Biochemist: The target is large ribosomal subunit protein uL23 from Nitrososphaeria: MSKEIDDNIHSIILRPYITEKTFNLIEKENKLTFIVADSASKKDVSEAIKTMYEGNVKEVNIFRTIQGKKAIIRFVKDDEARQLATRLGLV
The starting antibody Fv, numbered sequentially along each chain: VH: EVQLEESGPELVRPGTSVKISCKASGYTFSYYALGWVKQRPGHGFEWIGDILPFFDAITNNEKFRGKAILTADTSSSTAYMQLSSLTSEDSAVYFCARDSWKYGAYAYWGQGTSVTVSS VL: DIVLTQAAFSNPVTLGASASISCRSSKSVVSRLGVTYLYWYLQKPGQSPQLLIYQLSNRASGAPDRFSGSGSGTDFTLRISRVEAEDVGVYYCAQTLQLPYTFGGGTKLEIK

Predicted structure:
């Protein structure tokens, strides 16, 4: 268990992003949305989630908004987004 | 070899507070939710809440809001639950338990901490 | 809250026979994507709970293959084939579909 690995993940994955629309993505599409570091790539986000969560990431879509860089993460196994959201206290 | 070691039995007076600890080892402490579950004879198990240390995310059963305060210290890999304003209904065995992403439920449990509230 | 209901005692069973334990939920424990968040735990005397079955019918690591789970919607059964003396304890169903997580009241396995 390395503080350096945790610090690296914190530098990439900043916080979950929940709105009515992103909540529907959790429930209907197995996708969870995060605010990520401005410098974060799709690969950075995917590797961070796999390290922290131990789940399989199928797809990461990244886009910039006025609120910051957002990543929509699609998981391989059904309901993995829901399970993570529950542990984050989002549902 | 995930291990959760809880603090020892507590005998306390009504109206006081108690703080129970759960020391974790064998995994990356901040990546898994650690929950607390109350067991009373004849009442089965009641979920109190959990904490996911990476995001400092705390989820509480509304029944225990104000009764139980959950915290975690990542540097010592230790979770805490403080129970306040103790009454005889708080006498129970309290388990800490670690979540499993594979199962979607608590898979690893501490040995339980007996709390006895007596007048 | 989702209420899980179990009988407090199973029908007594002889060693080597099969036993069945029922759990009924007040609401569906199936997600929109079709996952059933129904679990079975065993608490042996003086021990912590042990996860046996996850998500309806899957055996957790370390659970003997004589344990199987089944059910639909709101009615669930844990089946124990070839009951052994070490299976004595209280069996709890649990759900993690919805907060708060809830447990059944437990069913004590009785051996003749």
């Amino acid at each position: 268990m390395s503080k350096e690995i945790d610090d690296n993940i914190h530098s990439i994955i900043l916080r979950p992003y929940i709105t009515e629309k992103t909540f529907n993505l959790i429930e209907k599409e197995n996708k969870l949305t995060f605010i990520v570091a401005d410098s974060a790539s799709k690969k950075d986000v995917s590797e961070a989630i796999k390290t922290m969560y131990e789940g399989n990431v199928k797809e990461v879509n990244i886009f910039r908004t006025i609120q910051g860089k957002k990543a929509i993460i699609r998981f391989v196994k059904d309901d993995e987004a829901r399970q993570l959201a529950t542990r984050l206290g989002l549902v | 070899e995930v291990q959760l070691e809880e603090s020892g039995p507590e005998l306390v007076r009504p109206g006081t507070s108690v703080k129970i600890s759960c020391k974790a080892s064998g995994y990356t402490f901040s990546y898994y939710a650690l929950g607390w579950v109350k067991q009373r004879p004849g009442h089965g198990f009641e979920w109190i809440g959990d904490i996911l240390p990476f995001f400092d995310a705390i989820t509480n059963n509304e029944k225990f809001r104000g009764k139980a305060i959950l915290t975690a210290d990542t540097s010592s890999s230790t979770a805490y639950m403080q129970l306040s304003s103790l009454t005889s209904e708080d006498s129970a065995v309290y388990f800490c338990a670690r979540d499993s992403w594979k199962y979607g439920a608590y898979a690893y449990w501490g040995q339980g901490t007996s709390v006895t509230v007596s007048s | 809250d989702i209420v899980l209901t179990q009988a407090a005692f199973s029908n007594p069973v002889t060693l080597g026979a099969s036993a069945s334990i029922s759990c009924r939920s007040s609401k569906s424990v199936v997600s929109r994507l079709g996952v059933t968040y129904l679990y079975w735990y065993l608490q042996k005397p003086g021990q912590s709970p042990q996860l046996l079955i996850y998500q309806l019918s899957n055996r957790a690591s370390g659970a003997p293959d004589r344990f199987s789970g089944s059910g639909s919607g709101t009615d669930f059964t844990l089946r124990i084939s070839r009951v052994e003396a070490e299976d004595v304890g209280v069996y709890y169903c649990a759900q993690t579909l919805q907060l708060p997580y809830t447990f059944g009241g437990g069913t004590k396995l009785e051996i003749k």

Structural biologist: Every structure and outcome here is a model's prediction, not a laboratory measurement.

Biochemist: What happens with VH L52→V, VH W101→L and VL L33→R?

Structural biologist: The model finds binding much less likely. Originally, VH L52 and W101 both touch target R87, and VL L33 lies against target N30, D78 and D79. No reliable pose emerges, so no single swap can be blamed.

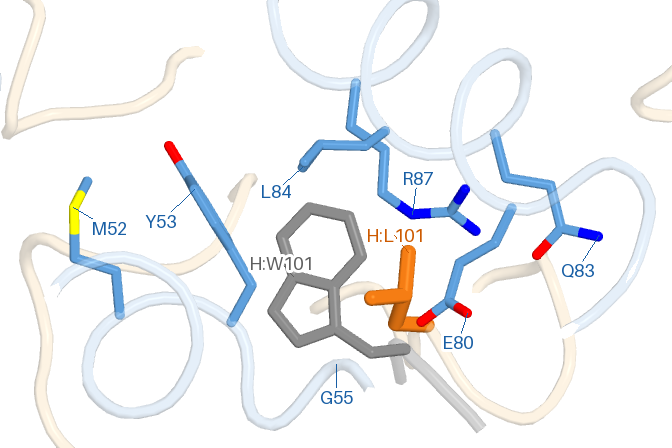
VH W101→L near target Y53, Q83, L84 and R87, with old side chain gray, new orange and target blue. Here and below, any dashes link polar atoms that lie close in one sampled model; the text counts only contacts that most of the models share.

Biochemist: And VH S30→Q with VL L33→D?

Structural biologist: Predicted binding is far less likely, with no dependable pose. VH S30's hydrogen bond to target D6 is at stake, and the new aspartate may be repelled by target D78 and D79.

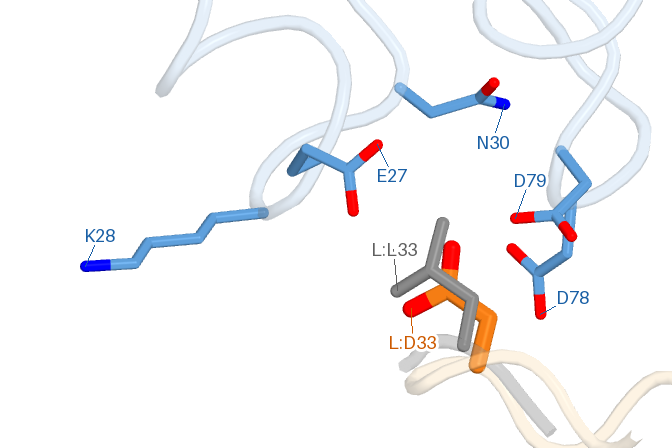
VL L33→D overlaid on the earlier pose, near target N30, D78 and D79.

Biochemist: VH G104→D alone?

Structural biologist: Much less likely to bind, by the model, which cannot place it confidently. This CDR-H3 glycine's backbone hydrogen-bonds to target R87. Aspartate could complement arginine, but probably crowds the site or distorts the loop.

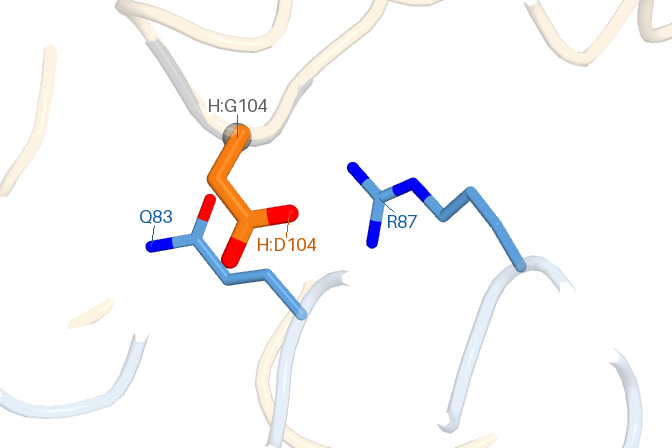
VH G104→D overlaid on the earlier pose, near target Q83 and R87.

Biochemist: What about VH F55→I, VH D99→Q and VL Y37→K?

Structural biologist: The predicted chance of binding plunges, and the pose is uncertain. The swaps remove an aromatic ring from target I13, P16, F34, M52 and L88, a salt bridge to target R87, and a tyrosine bonded to target D79.

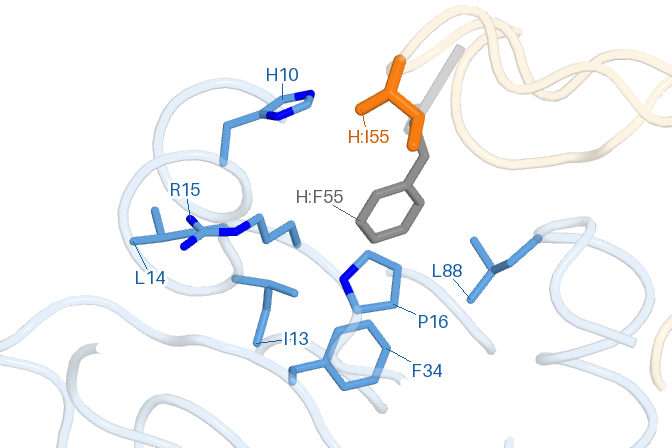
VH F55→I overlaid on the earlier pose, near target I13, P16, F34 and L88.

Biochemist: VH D99→W with VL Q55→N?

Structural biologist: This variant is less likely to bind, by the model. Tryptophan still touches target R87 but cannot pair with its charge, a plausible cost even though VH D50 takes over the salt bridge. VL 55 loses its faint target contact.

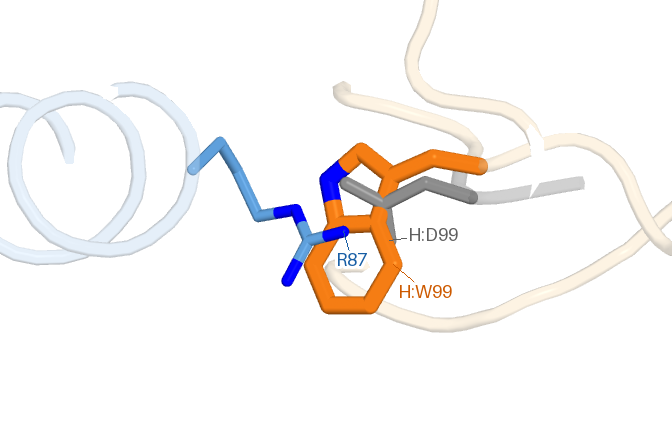
VH D99→W beside target R87.

Biochemist: How do VH F54→T and VL L33→Y fare?

Structural biologist: Binding becomes far less likely in the model, without a credible pose. Threonine may cover target I9, H10 and M52 poorly, or tyrosine may crowd the leucine's place beside target N30.

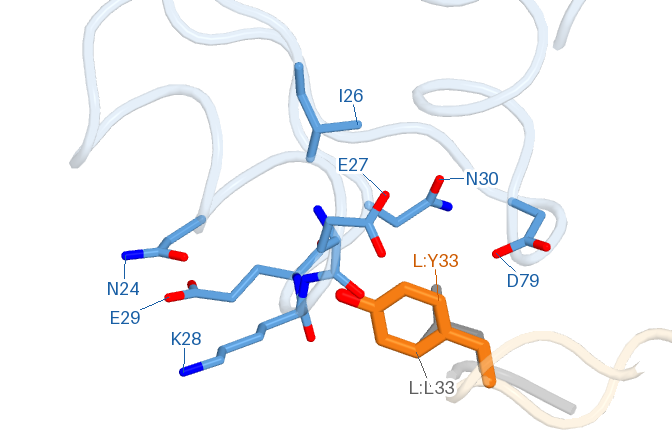
VL L33→Y overlaid on the earlier pose, near target K28, N30 and D79.

Biochemist: VH Y32→T, VL Q55→F and VL L97→K?

Structural biologist: The model rates it much less likely to bind and settles on no pose. VH Y32 originally hydrogen-bonds to target E54, while VL L97 rests against target R82, which might repel lysine.

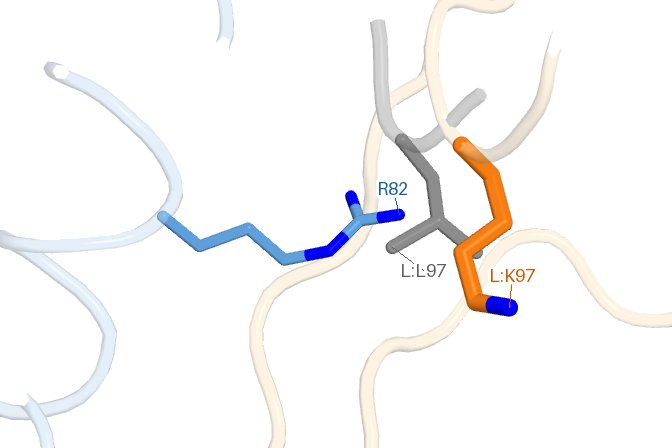
VL L97→K beside target R82.

Biochemist: Suppose we combine VH W101→L, VL R32→L and VL Y101→F.

Structural biologist: That is more likely to bind, by the model, and becomes the current lead. Replacing VL R32 removes a positive charge near target K28, plausibly easing repulsion. VL F101 keeps target T86 and adds R87, while VH L101 retains target Y53 and Q83 but loses L84 and R87. The swaps share the credit.

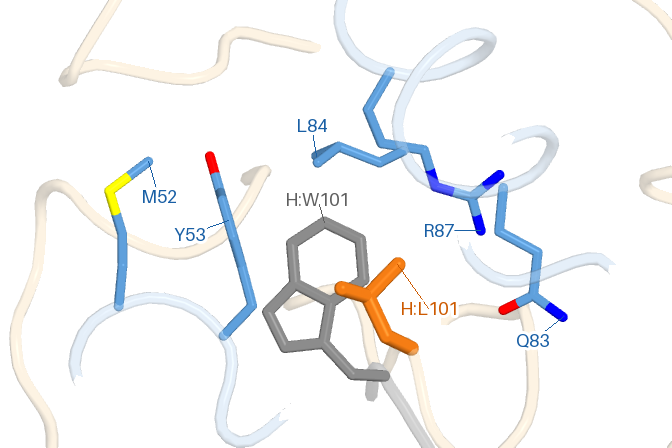
VH W101→L near target Y53, Q83, L84 and R87.

Biochemist: On that background, VH K102→W?

Structural biologist: The predicted likelihood of binding rises, so this is now the current lead. The backbone hydrogen bond to target K77 survives, and tryptophan adds packing there. An aromatic ring probably suits that lysine better than another positive charge. VL Q55 also gains a hydrogen bond to it.

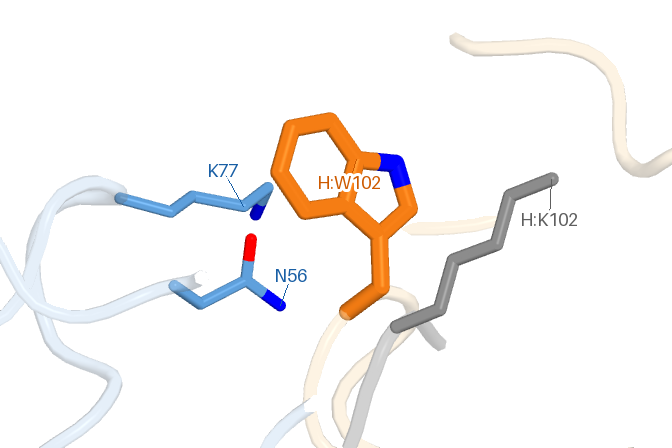
VH K102→W near target N56 and K77.

Biochemist: VH L52→V plus VL Y37→S?

Structural biologist: Binding is more likely, says the model, and both swaps join the current lead. Valine touches target R87 as well as L88. Serine trades tyrosine's contacts with target D79 and Q83 for a hydrogen bond to R82. VH T59 now bonds to target R87's backbone, so the smaller side chains may let the interface resettle.

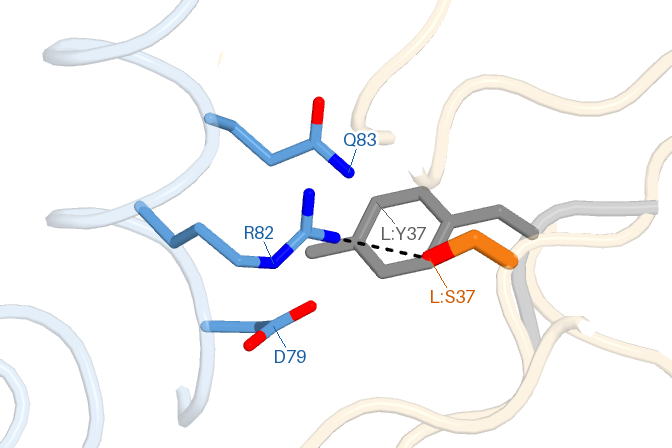
VL Y37→S near target D79, R82 and Q83.

Biochemist: VH D50→T, VH F54→N and VL L97→F?

Structural biologist: The model considers this less likely to bind. VH 50 still only grazes target R87, and VL F97 adds packing on target R82. But asparagine gives up VH F54's packing against target I9, H10, I13 and M52, and neighboring VH F55 loses target R15 and P16. I suspect that lost hydrophobic cover.

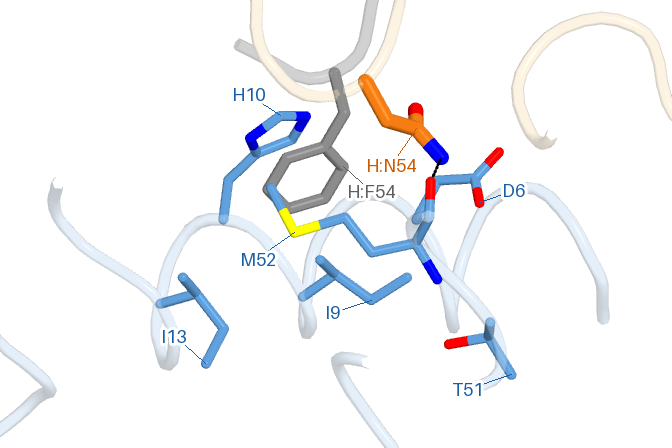
VH F54→N near target I9, H10, I13 and M52.

Biochemist: What does VH F55→M do by itself?

Structural biologist: It makes predicted binding far less likely, leaving no trustworthy pose. In the current lead, this phenylalanine contacts target I13, R15, P16, F34, M52 and L88. Methionine is hydrophobic too, so the ring's shape and rigidity probably matter.

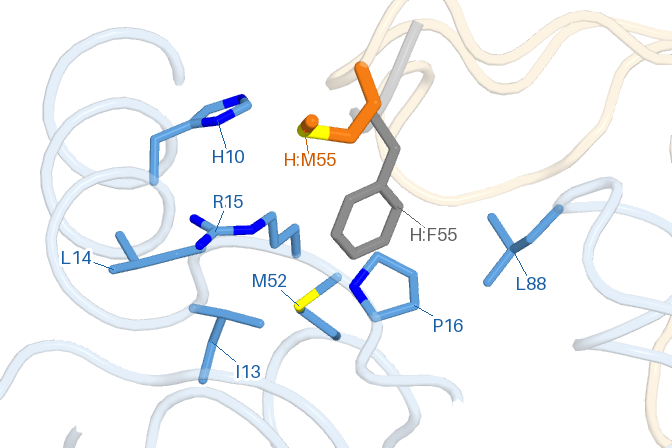
VH F55→M overlaid on the earlier pose, near target I13, P16, M52 and L88.

Biochemist: And VL L97→M?

Structural biologist: About as likely to bind, by the model, so leucine stays. Methionine adds packing on target R82 and preserves the hydrogen bond to it, which comes from the binder's backbone and needs no particular side chain.

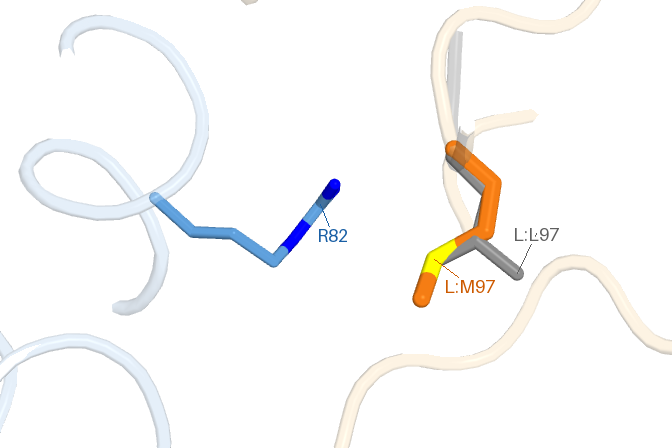
VL L97→M beside target R82.

Biochemist: VH F54→Y, VH L101→V and VL S31→D?

Structural biologist: Its modelled chance of binding falls sharply, with no reliable pose. Tyrosine brings a hydroxyl toward a largely nonpolar patch, valine may fall short of target F75 and L84, and aspartate replaces a serine bonded to acidic target D79. Any could contribute.

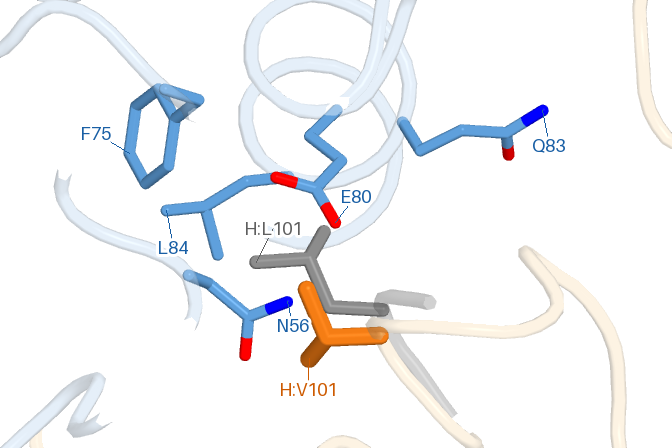
VH L101→V overlaid on the earlier pose, near target N56, F75, E80 and L84.

Biochemist: VL Y39→I with the framework swap VL Y54→F?

Structural biologist: The model sees essentially no change in binding likelihood, and neither is kept. Isoleucine loses a marginal contact with target Q83. Phenylalanine packs against target K77, but VH W102 loses its hydrogen bond there, so gains and losses may cancel.

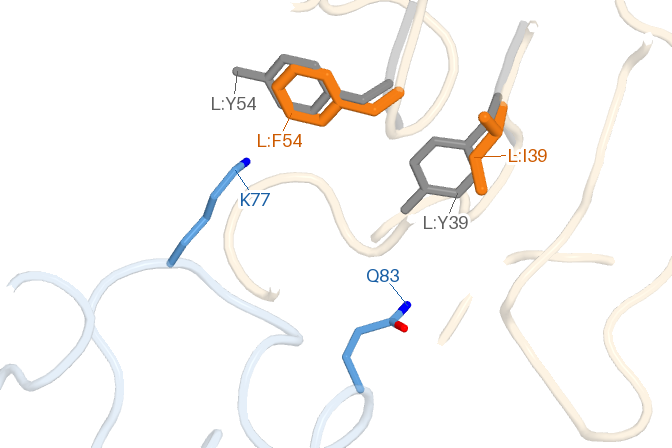
VL Y54→F and VL Y39→I near target K77 and Q83.

Biochemist: VH F55→L, VH T59→E and VL L97→R?

Structural biologist: Far less likely to bind, in the model's view, and the pose is unresolved. The VH F55 ring goes again, along with the threonine bonded to target R87's backbone, while arginine brings like charge toward target R82.

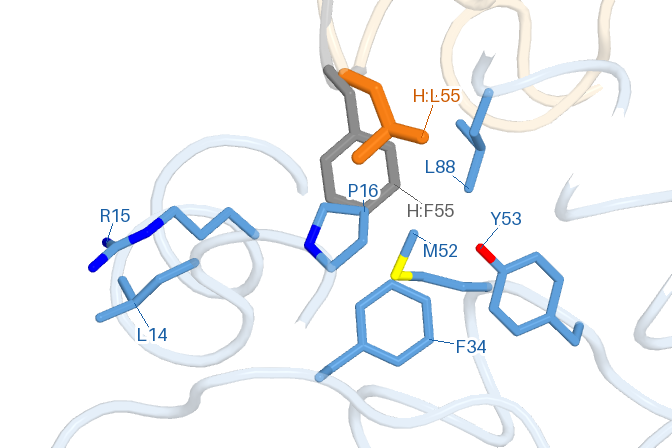
VH F55→L overlaid on the earlier pose, near target P16, F34, M52 and L88.

Biochemist: What about VH A57→E?

Structural biologist: That one swap leaves the variant much less likely to bind, by a model that finds no convincing pose. Alanine sits against target L88, where a larger, charged side chain is presumably hard to bury.

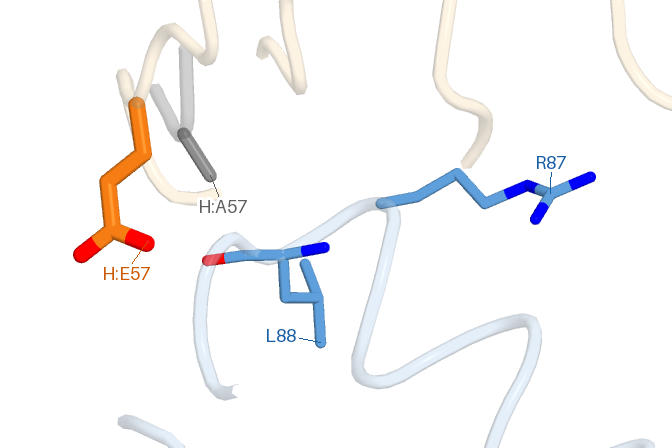
VH A57→E overlaid on the earlier pose, near target R87 and L88.

Biochemist: VL L32→I, VL L33→R and VL S37→Y?

Structural biologist: Binding is predicted to be less likely. Isoleucine keeps the contact with target E27, arginine forms salt bridges with target D78 and D79, and tyrosine regains target D79 and Q83 in place of R82. VH L101 loses target N56 and F75, but the contacts don't clearly explain the decline.

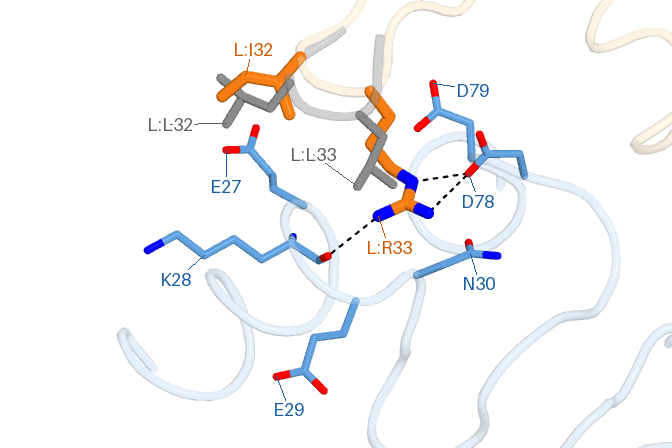
VL L33→R and VL L32→I near target E27, K28, D78 and D79.

Biochemist: Which design is best overall?

Structural biologist: The current lead, carrying VH L52→V, W101→L and K102→W, and VL R32→L, Y37→S and Y101→F. By the model, it is far more likely to bind than the start, with a confident interface: VH: EVQLEESGPELVRPGTSVKISCKASGYTFSYYALGWVKQRPGHGFEWIGDIVPFFDAITNNEKFRGKAILTADTSSSTAYMQLSSLTSEDSAVYFCARDSLWYGAYAYWGQGTSVTVSS VL: DIVLTQAAFSNPVTLGASASISCRSSKSVVSLLGVTSLYWYLQKPGQSPQLLIYQLSNRASGAPDRFSGSGSGTDFTLRISRVEAEDVGVYYCAQTLQLPFTFGGGTKLEIK

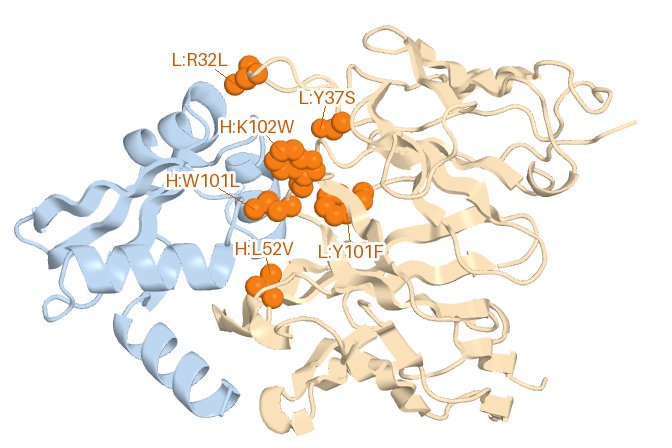
The final complex, target pale blue and binder pale orange, with changed side chains as orange spheres.

Biochemist: So what does this target want?

Structural biologist: The predictions favor phenylalanines at VH 54 and 55 over the target's hydrophobic patch around I13, P16 and M52, with small VH A57 against target L88. Around target R87, they favor acidic VH D99, glycine at VH 104 and a hydrogen bond from VH T59. Aromatic VH W102 suits target K77. Leucines at VH 101 and VL 32, VH V52, VL S37 and VL F101 are supported only in combination.

Avoid methionine at VH 55, aspartate at VH 104 and glutamate at VH 57, each strongly disfavored on its own. Positive charges facing target K28, K77 or R82 look risky too, and extra salt bridges do not guarantee a better prediction.